The binder covers a surface of bacterial dITP/XTP pyrophosphatase formed by helices and adjoining loops, where aromatic and leucine side chains lie among charged and polar ones. All structures and binding effects described here are computed, and none has been measured.

Target sequence: MNVNKIHFITGNLSKFEYAKGIFESEGIDIVQTKIEIHEVQDSDSLVIARLKAKYAWDKIKEPLFVHDSCWMIPSLNGFPGPYMRYVNEWFSPEDFISLMKNKKDRTIILKSTVVYIDEDNLKEFSQESIGRFLEKPYSGYSDNSLDSVVSFSKSGKSIAEKKAEKSWFAKKDNLVWGKFAKWLKER

Starting minibinder, 65 residues: SADDYTQPELERDFEIFLAWLRSQGNDDVVELLERKLRGMSPEEARRFMADGKDEVRATGLHRRA

Computed backbone of the complex, before any changes:
Amino acid sequence: MNVNKIHFITGNLSKFEYAKGIFESEGIDIVQTKIEIHEVQDSDSLVIARLKAKYAWDKIKEPLFVHDSCWMIPSLNGFPGPYMRYVNEWFSPEDFISLMKNKKDRTIILKSTVVYIDEDNLKEFSQESIGRFLEKPYSGYSDNSLDSVVSFSKSGKSIAEKKAEKSWFAKKDNLVWGKFAKWLKER
Amino acid sequence: SADDYTQPELERDFEIFLAWLRSQGNDDVVELLERKLRGMSPEEARRFMADGKDEVRATGLHRRA
């Protein structure tokens, strides 16, 4: 069986290692490929992901994919959407607590998007996961402000606490990667 | 890579972001951001505005000279 490498266009090592683990279990080989992509401003994260994939295709002309994720808060009309870096760099856990203090709808949505391109295909996969804001930040270590104030679990444990327990990404169903891997095997 | 943005470019992009927030009905987020900026020195405000722009570049950034 020919093993064709597929380029994951990312500078994020953690994203790459996560995807690599999933794809190795499916018999799919991926390589991390860094391509400088100049800043793209758009309110639609899928449009941004498509532009990144097309730009990378023009550079390498080999099978590739990109991954983008964004957070959307319905009670803040979908904020931050594609402006995620601004949020994690600019807002403290307490800022989020303050913004959400009187909101009845405490939902936050994580949207994960993969765009794959090769000579014959342009395919898009997406998945939304529904979490909620907590009323107090996790007191331990957190990679960023949102991790300390958001939970996807019934226990009410924050992302940061789940990471400290080494259970955040373990067997977590990130269906976008599953959908993509299934399509790759069947195409 | 070095920050290639001039001060006017950072301010313009930030104002576009605020306008977007207002257009979505997020005046409470705008108010929070404006309050934080009023508490900053000019150097802090520049860094604040610049830090957000690097996330879009992180998807494999490696600028060639």

In the starting design, binder helix 1 lies against target F79, Y83 and W90, and the following turn hydrogen-bonds to target L76 and N77. Helix 2 covers target F91, D95 and L99, while helix 3 meets target R85, E89 and W90. Each mutant is made from and compared with the reference, the best design so far. All changes are in the binder.

L32Y is predicted to impair binding. The original leucine, in helix 2, rests against target F91, D95 and L99. The mutant cannot be placed reliably on the target, which suggests that a larger, more polar ring fits this site poorly.

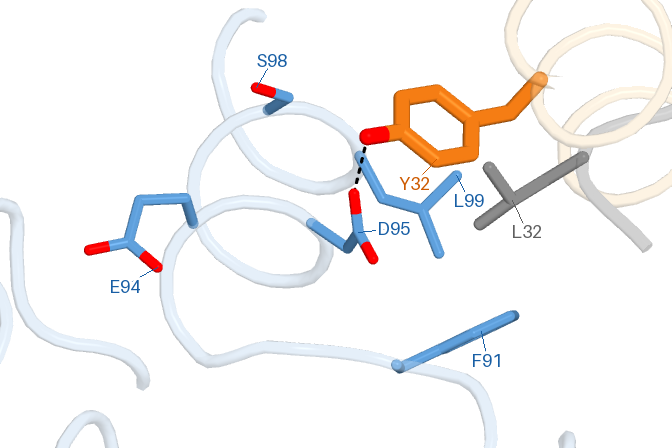
L32Y with target F91, D95 and L99; in close-ups the old side chain is gray, the new one orange and target residues blue. In every panel, a dashed line is a polar contact in that particular model; some don't hold up in repeat predictions, and the text doesn't count them.

L61Q+R64T scores above the starting design and becomes the reference. Neither helix 3 position has a stable target contact beforehand, and afterward Q61 only grazes target E39 and K52. The binder shifts, bringing V29 against target L99 and D51 against target E89, while L33 leaves target W90. The contacts do not clearly explain the gain.

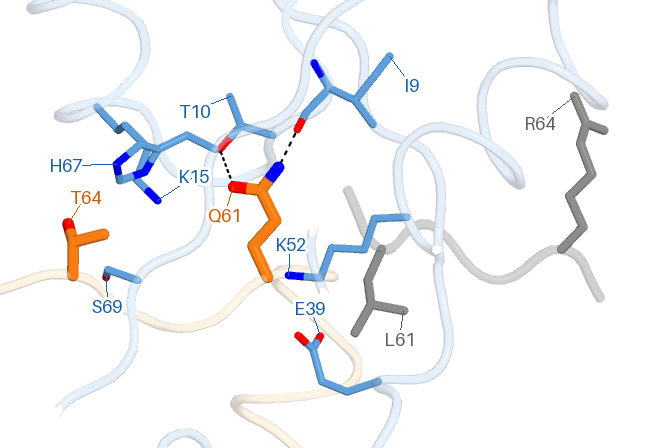
L61Q+R64T, with the old binder laid onto the new pose, near target E39 and K52.

F14L+Q24F+G25A+L33K is computed to be strongly unfavorable. In the reference, F14 contacts target W90, the Q24 backbone hydrogen-bonds to target N77, G25 lies beside that asparagine, and L33 meets target F91. No dependable pose emerges for the mutant. A lysine charge beside an aromatic patch is a plausible cause, although any of the four changes could contribute.

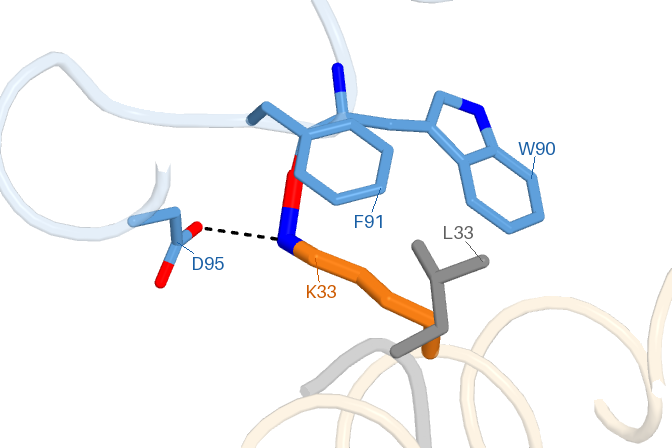
L33K with target W90, F91 and D95.

D51S is predicted to be neutral and is not kept. It removes a helix 3 carboxylate that lies against the like-charged target E89, leaving a serine that only brushes target E89 and W90. Relief of repulsion may be offset by lost contact.

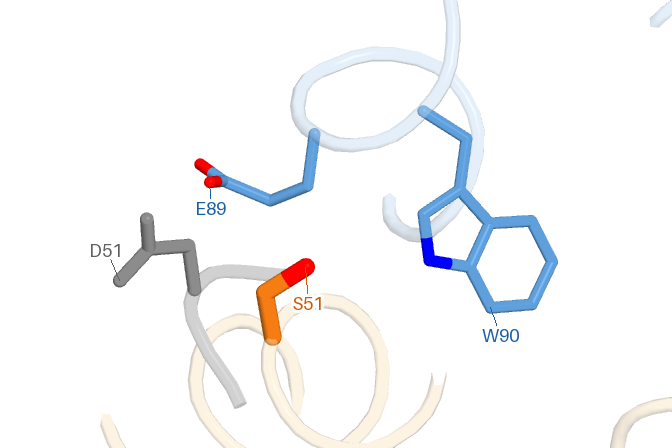
D51S with target E89 and W90.

F17Y+G60L+R63T+A65E scores below the reference. In helix 1, F17 contacts target F79, Y83 and W90, whereas Y17 retains only W90. The binder moves, and V29 loses target F91 and L99. None of the three new C-terminal residues holds a contact, so the cost may lie in the reduced hydrophobic packing.

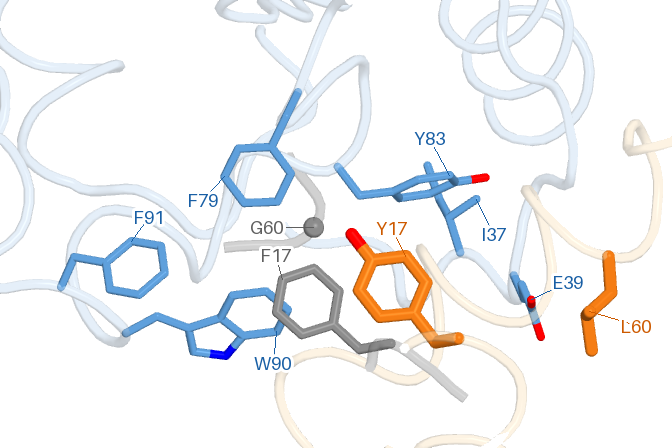
F17Y+G60L with target I37, E39, F79, Y83 and W90.

D28W is predicted to diminish binding sharply. In helix 2, D28 forms a salt bridge with target K103, which the tryptophan trades for contact with target L99. Binder D51 also loses its packing against target E89. Added hydrophobic surface appears to be a poor substitute for this charge pair.

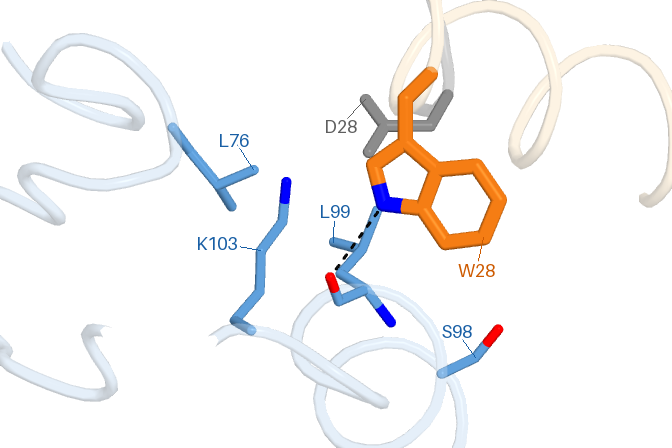
D28W with target L99 and K103.

F14A+Q24L+M49I+T59Q scores far below the reference. Alanine at 14 loses target W90, while position 49 stays marginal. L24 keeps the backbone bond to target N77 and adds target F79, and Q59 hydrogen-bonds to target R85. In the shifted pose, however, N26 loses its bond to target N77 and L33 leaves target F91. The losses seem to outweigh the new contacts.

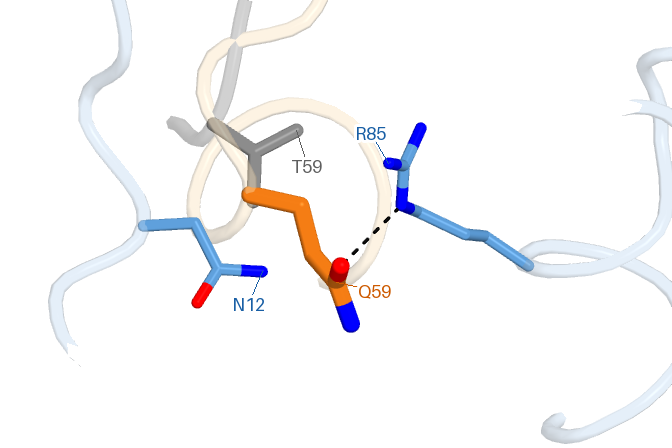
T59Q with target N12 and R85.

A65R leaves predicted binding essentially unchanged and is set aside. Neither alanine nor arginine at the C terminus engages the target consistently.

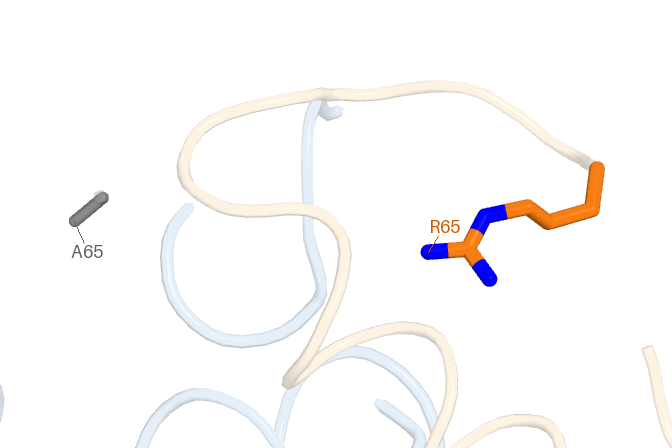
A65R, with the old binder laid onto the new pose and no target residue close enough to draw.

F17Y+W20Y+D51S+E55D is predicted to improve binding, and all four changes are carried forward. In helix 1, Y17 exchanges target F79 and W90 for Y86 while keeping Y83, and Y20 retains target Y83 but gives up F79 and P82. In helix 3, two carboxylates no longer press against target E89. Instead, S51 contacts target R85 and Y86 and hydrogen-bonds to W90, and D55 forms a salt bridge with target R85. As the binder shifts, K36 gains a hydrogen bond to the target W90 backbone, and F14 moves from target W90 to Y86. Better charge matching may help, but D51S alone is neutral and F17Y also occurs in an unfavorable mutant, so no single change can be credited.

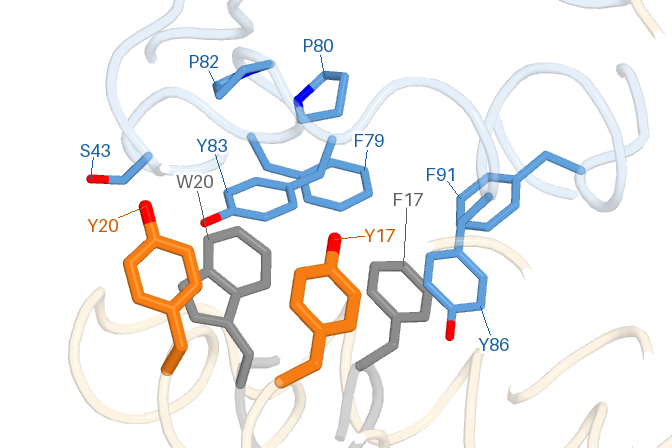
F17Y+W20Y with target F79, P82, Y83 and Y86.

Against this new reference, F14Y+Y20A+D28Y+E44R is predicted to be deleterious. Alanine at 20 loses target Y83, Y14 keeps only a faint contact with target Y86, and Y28 forfeits the salt bridge to target K103. R44 reaches target W90, apparently without compensating. The result agrees with D28W, although the cause is not isolated here.

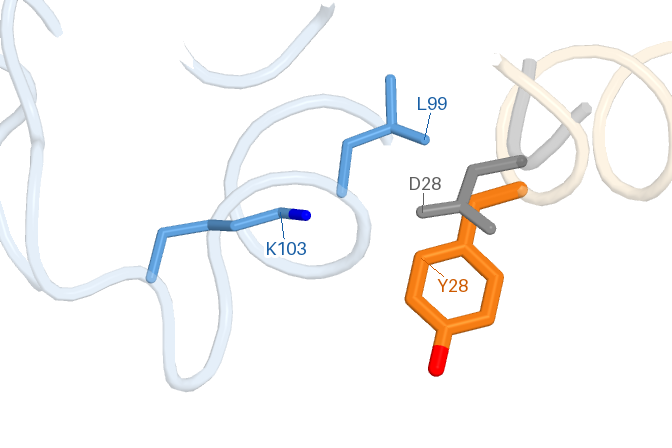
D28Y with target L99 and K103.

L32E+G52H+T59Y+R63N is predicted to impair binding severely. Its placement on the target is uncertain, so new contacts cannot be assigned. The three helix 3 positions have little or no contact in the reference, whereas L32 sits against target F91, D95 and L99. A glutamate there would face hydrophobic side chains and a like charge, making it a likely contributor.

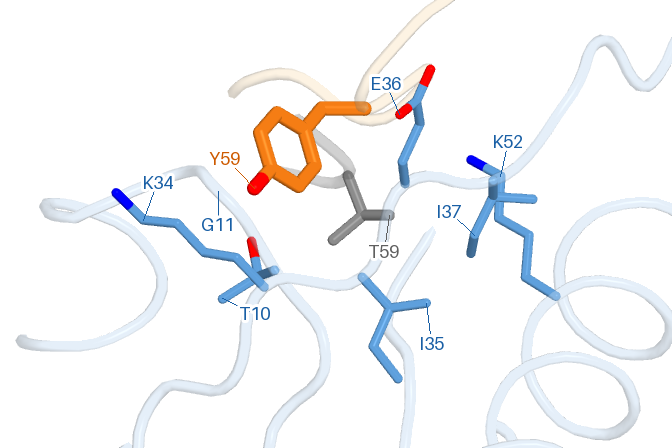
T59Y with target T10, G11 and I35.

M40V+G60T scores level with the reference and is not retained. The shorter valine, in the loop before helix 3, largely withdraws from target W90, and T60 only skims target E36. A shift gives R47 a salt bridge with target E89 but separates V56 from target E39, and these effects may cancel.

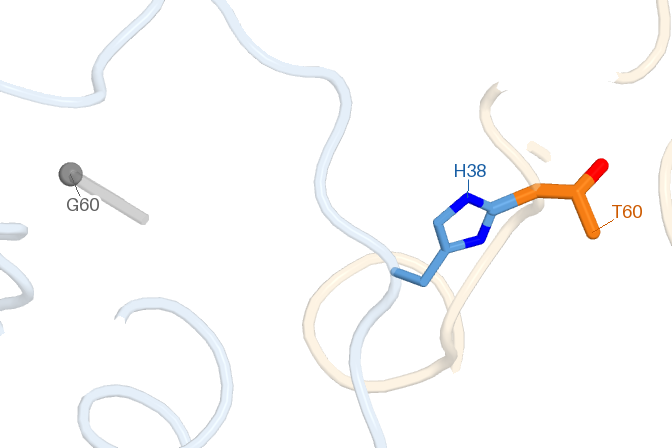
G60T, with the old binder laid onto the new pose, near target H38.

Y17Q+N26V+G52S+R63T is computed to be highly unfavorable. In the loop after helix 1, valine touches target L76 and F79 but cannot replace the hydrogen bonds from N26 to target L76 and N77. Q17 hydrogen-bonds to target Y86 but loses Y83, S52 gains packing against target Y86, and T63 stays peripheral. Binder M40 and R47 also leave target W90. Losing both the loop's polar anchor and an aromatic ring may account for the drop.

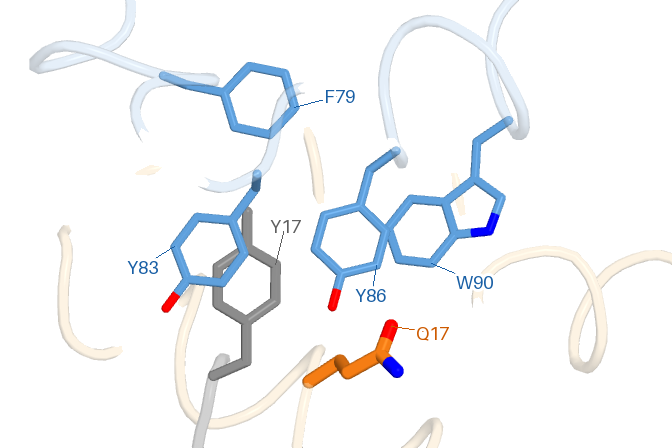
Y17Q with target F79, Y83, Y86 and W90.

L33I+E44Y+S51M+R63L is predicted to diminish binding. I33 keeps target F91 and adds W90, while Y44 and L63 make no lasting contact. M51 lies against target E89, giving up the serine's hydrogen bond to target W90 and its contacts with R85 and Y86. Binder M40 and R47 again leave target W90. A small polar residue may suit position 51 better in this arrangement.

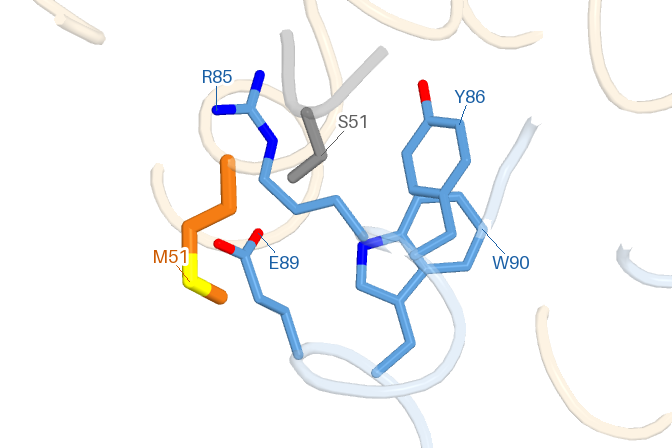
S51M with target R85, Y86, E89 and W90.

G52I is predicted to boost binding, and this mutant becomes the reference. The helix 3 glycine makes only glancing contact with target Q41 and Y86, whereas isoleucine settles against Y86. In the adjusted pose, Y17 hydrogen-bonds to target Y86 and S51 to target E89, although F14 and the F48 backbone lose their contacts with target Y86. The branched side chain probably fills unused space, and replacing glycine may also steady the helix.

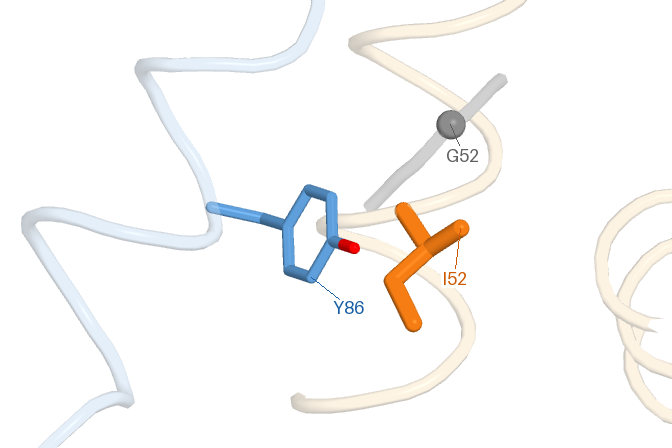
G52I, with the old binder laid onto the new pose, beside target Y86.

F48Y is computed to be neutral and is not adopted. Either ring at this helix 3 position rests against target W90, and the hydroxyl adds no evident interaction.

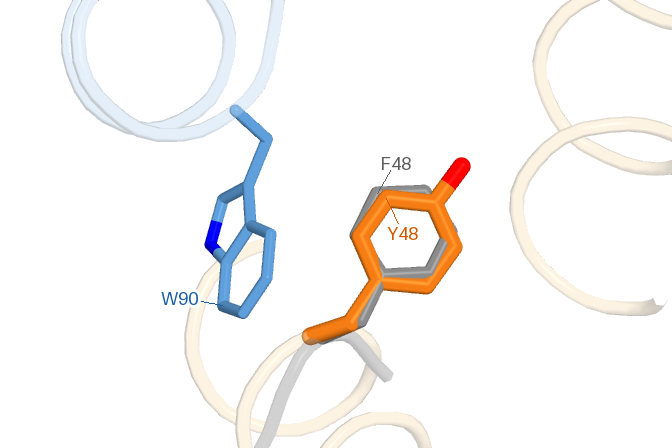
F48Y with target W90.

The best design carries F17Y+W20Y+D51S+G52I+E55D+L61Q+R64T. It scores far above the starting design, and its interface is predicted with confidence.

Final sequence: SADDYTQPELERDFEIYLAYLRSQGNDDVVELLERKLRGMSPEEARRFMASIKDDVRATGQHRTA

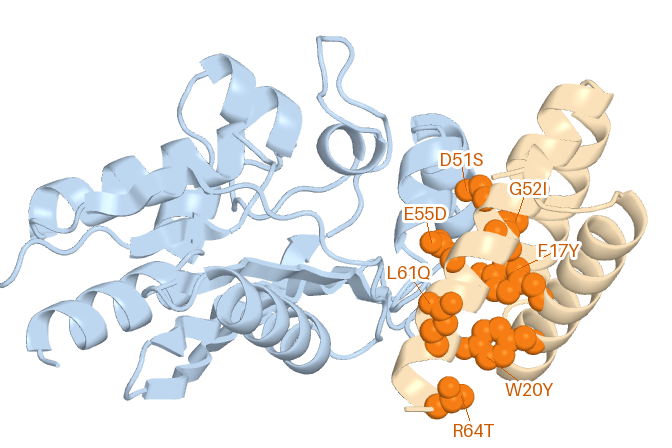
The final complex, with the target pale blue, the binder pale orange and side chains that differ from the start as orange spheres.

The predictions favor a binder that covers the target's aromatic residues and secures the edges with polar contacts. On the binder, this means aromatic rings at 17 and 20 against target Y83, leucines at 32 and 33 against target F91, and an aromatic residue at 48 against target W90. A hydrophobic side chain at 52, facing target Y86, is the one gain traced to a single change. The favored polar residues are N26 for target L76 and N77, D28 for target K103, K36 for target D95, and S51 with D55 along target R85 to W90.

The predictions disfavor tyrosine at 32 and trading the salt bridge at 28 for aromatic bulk. Less certainly, because the changes come in groups, they also argue against charges at 32 or 33, alanine at 14 or 20, valine at 26 and methionine at 51.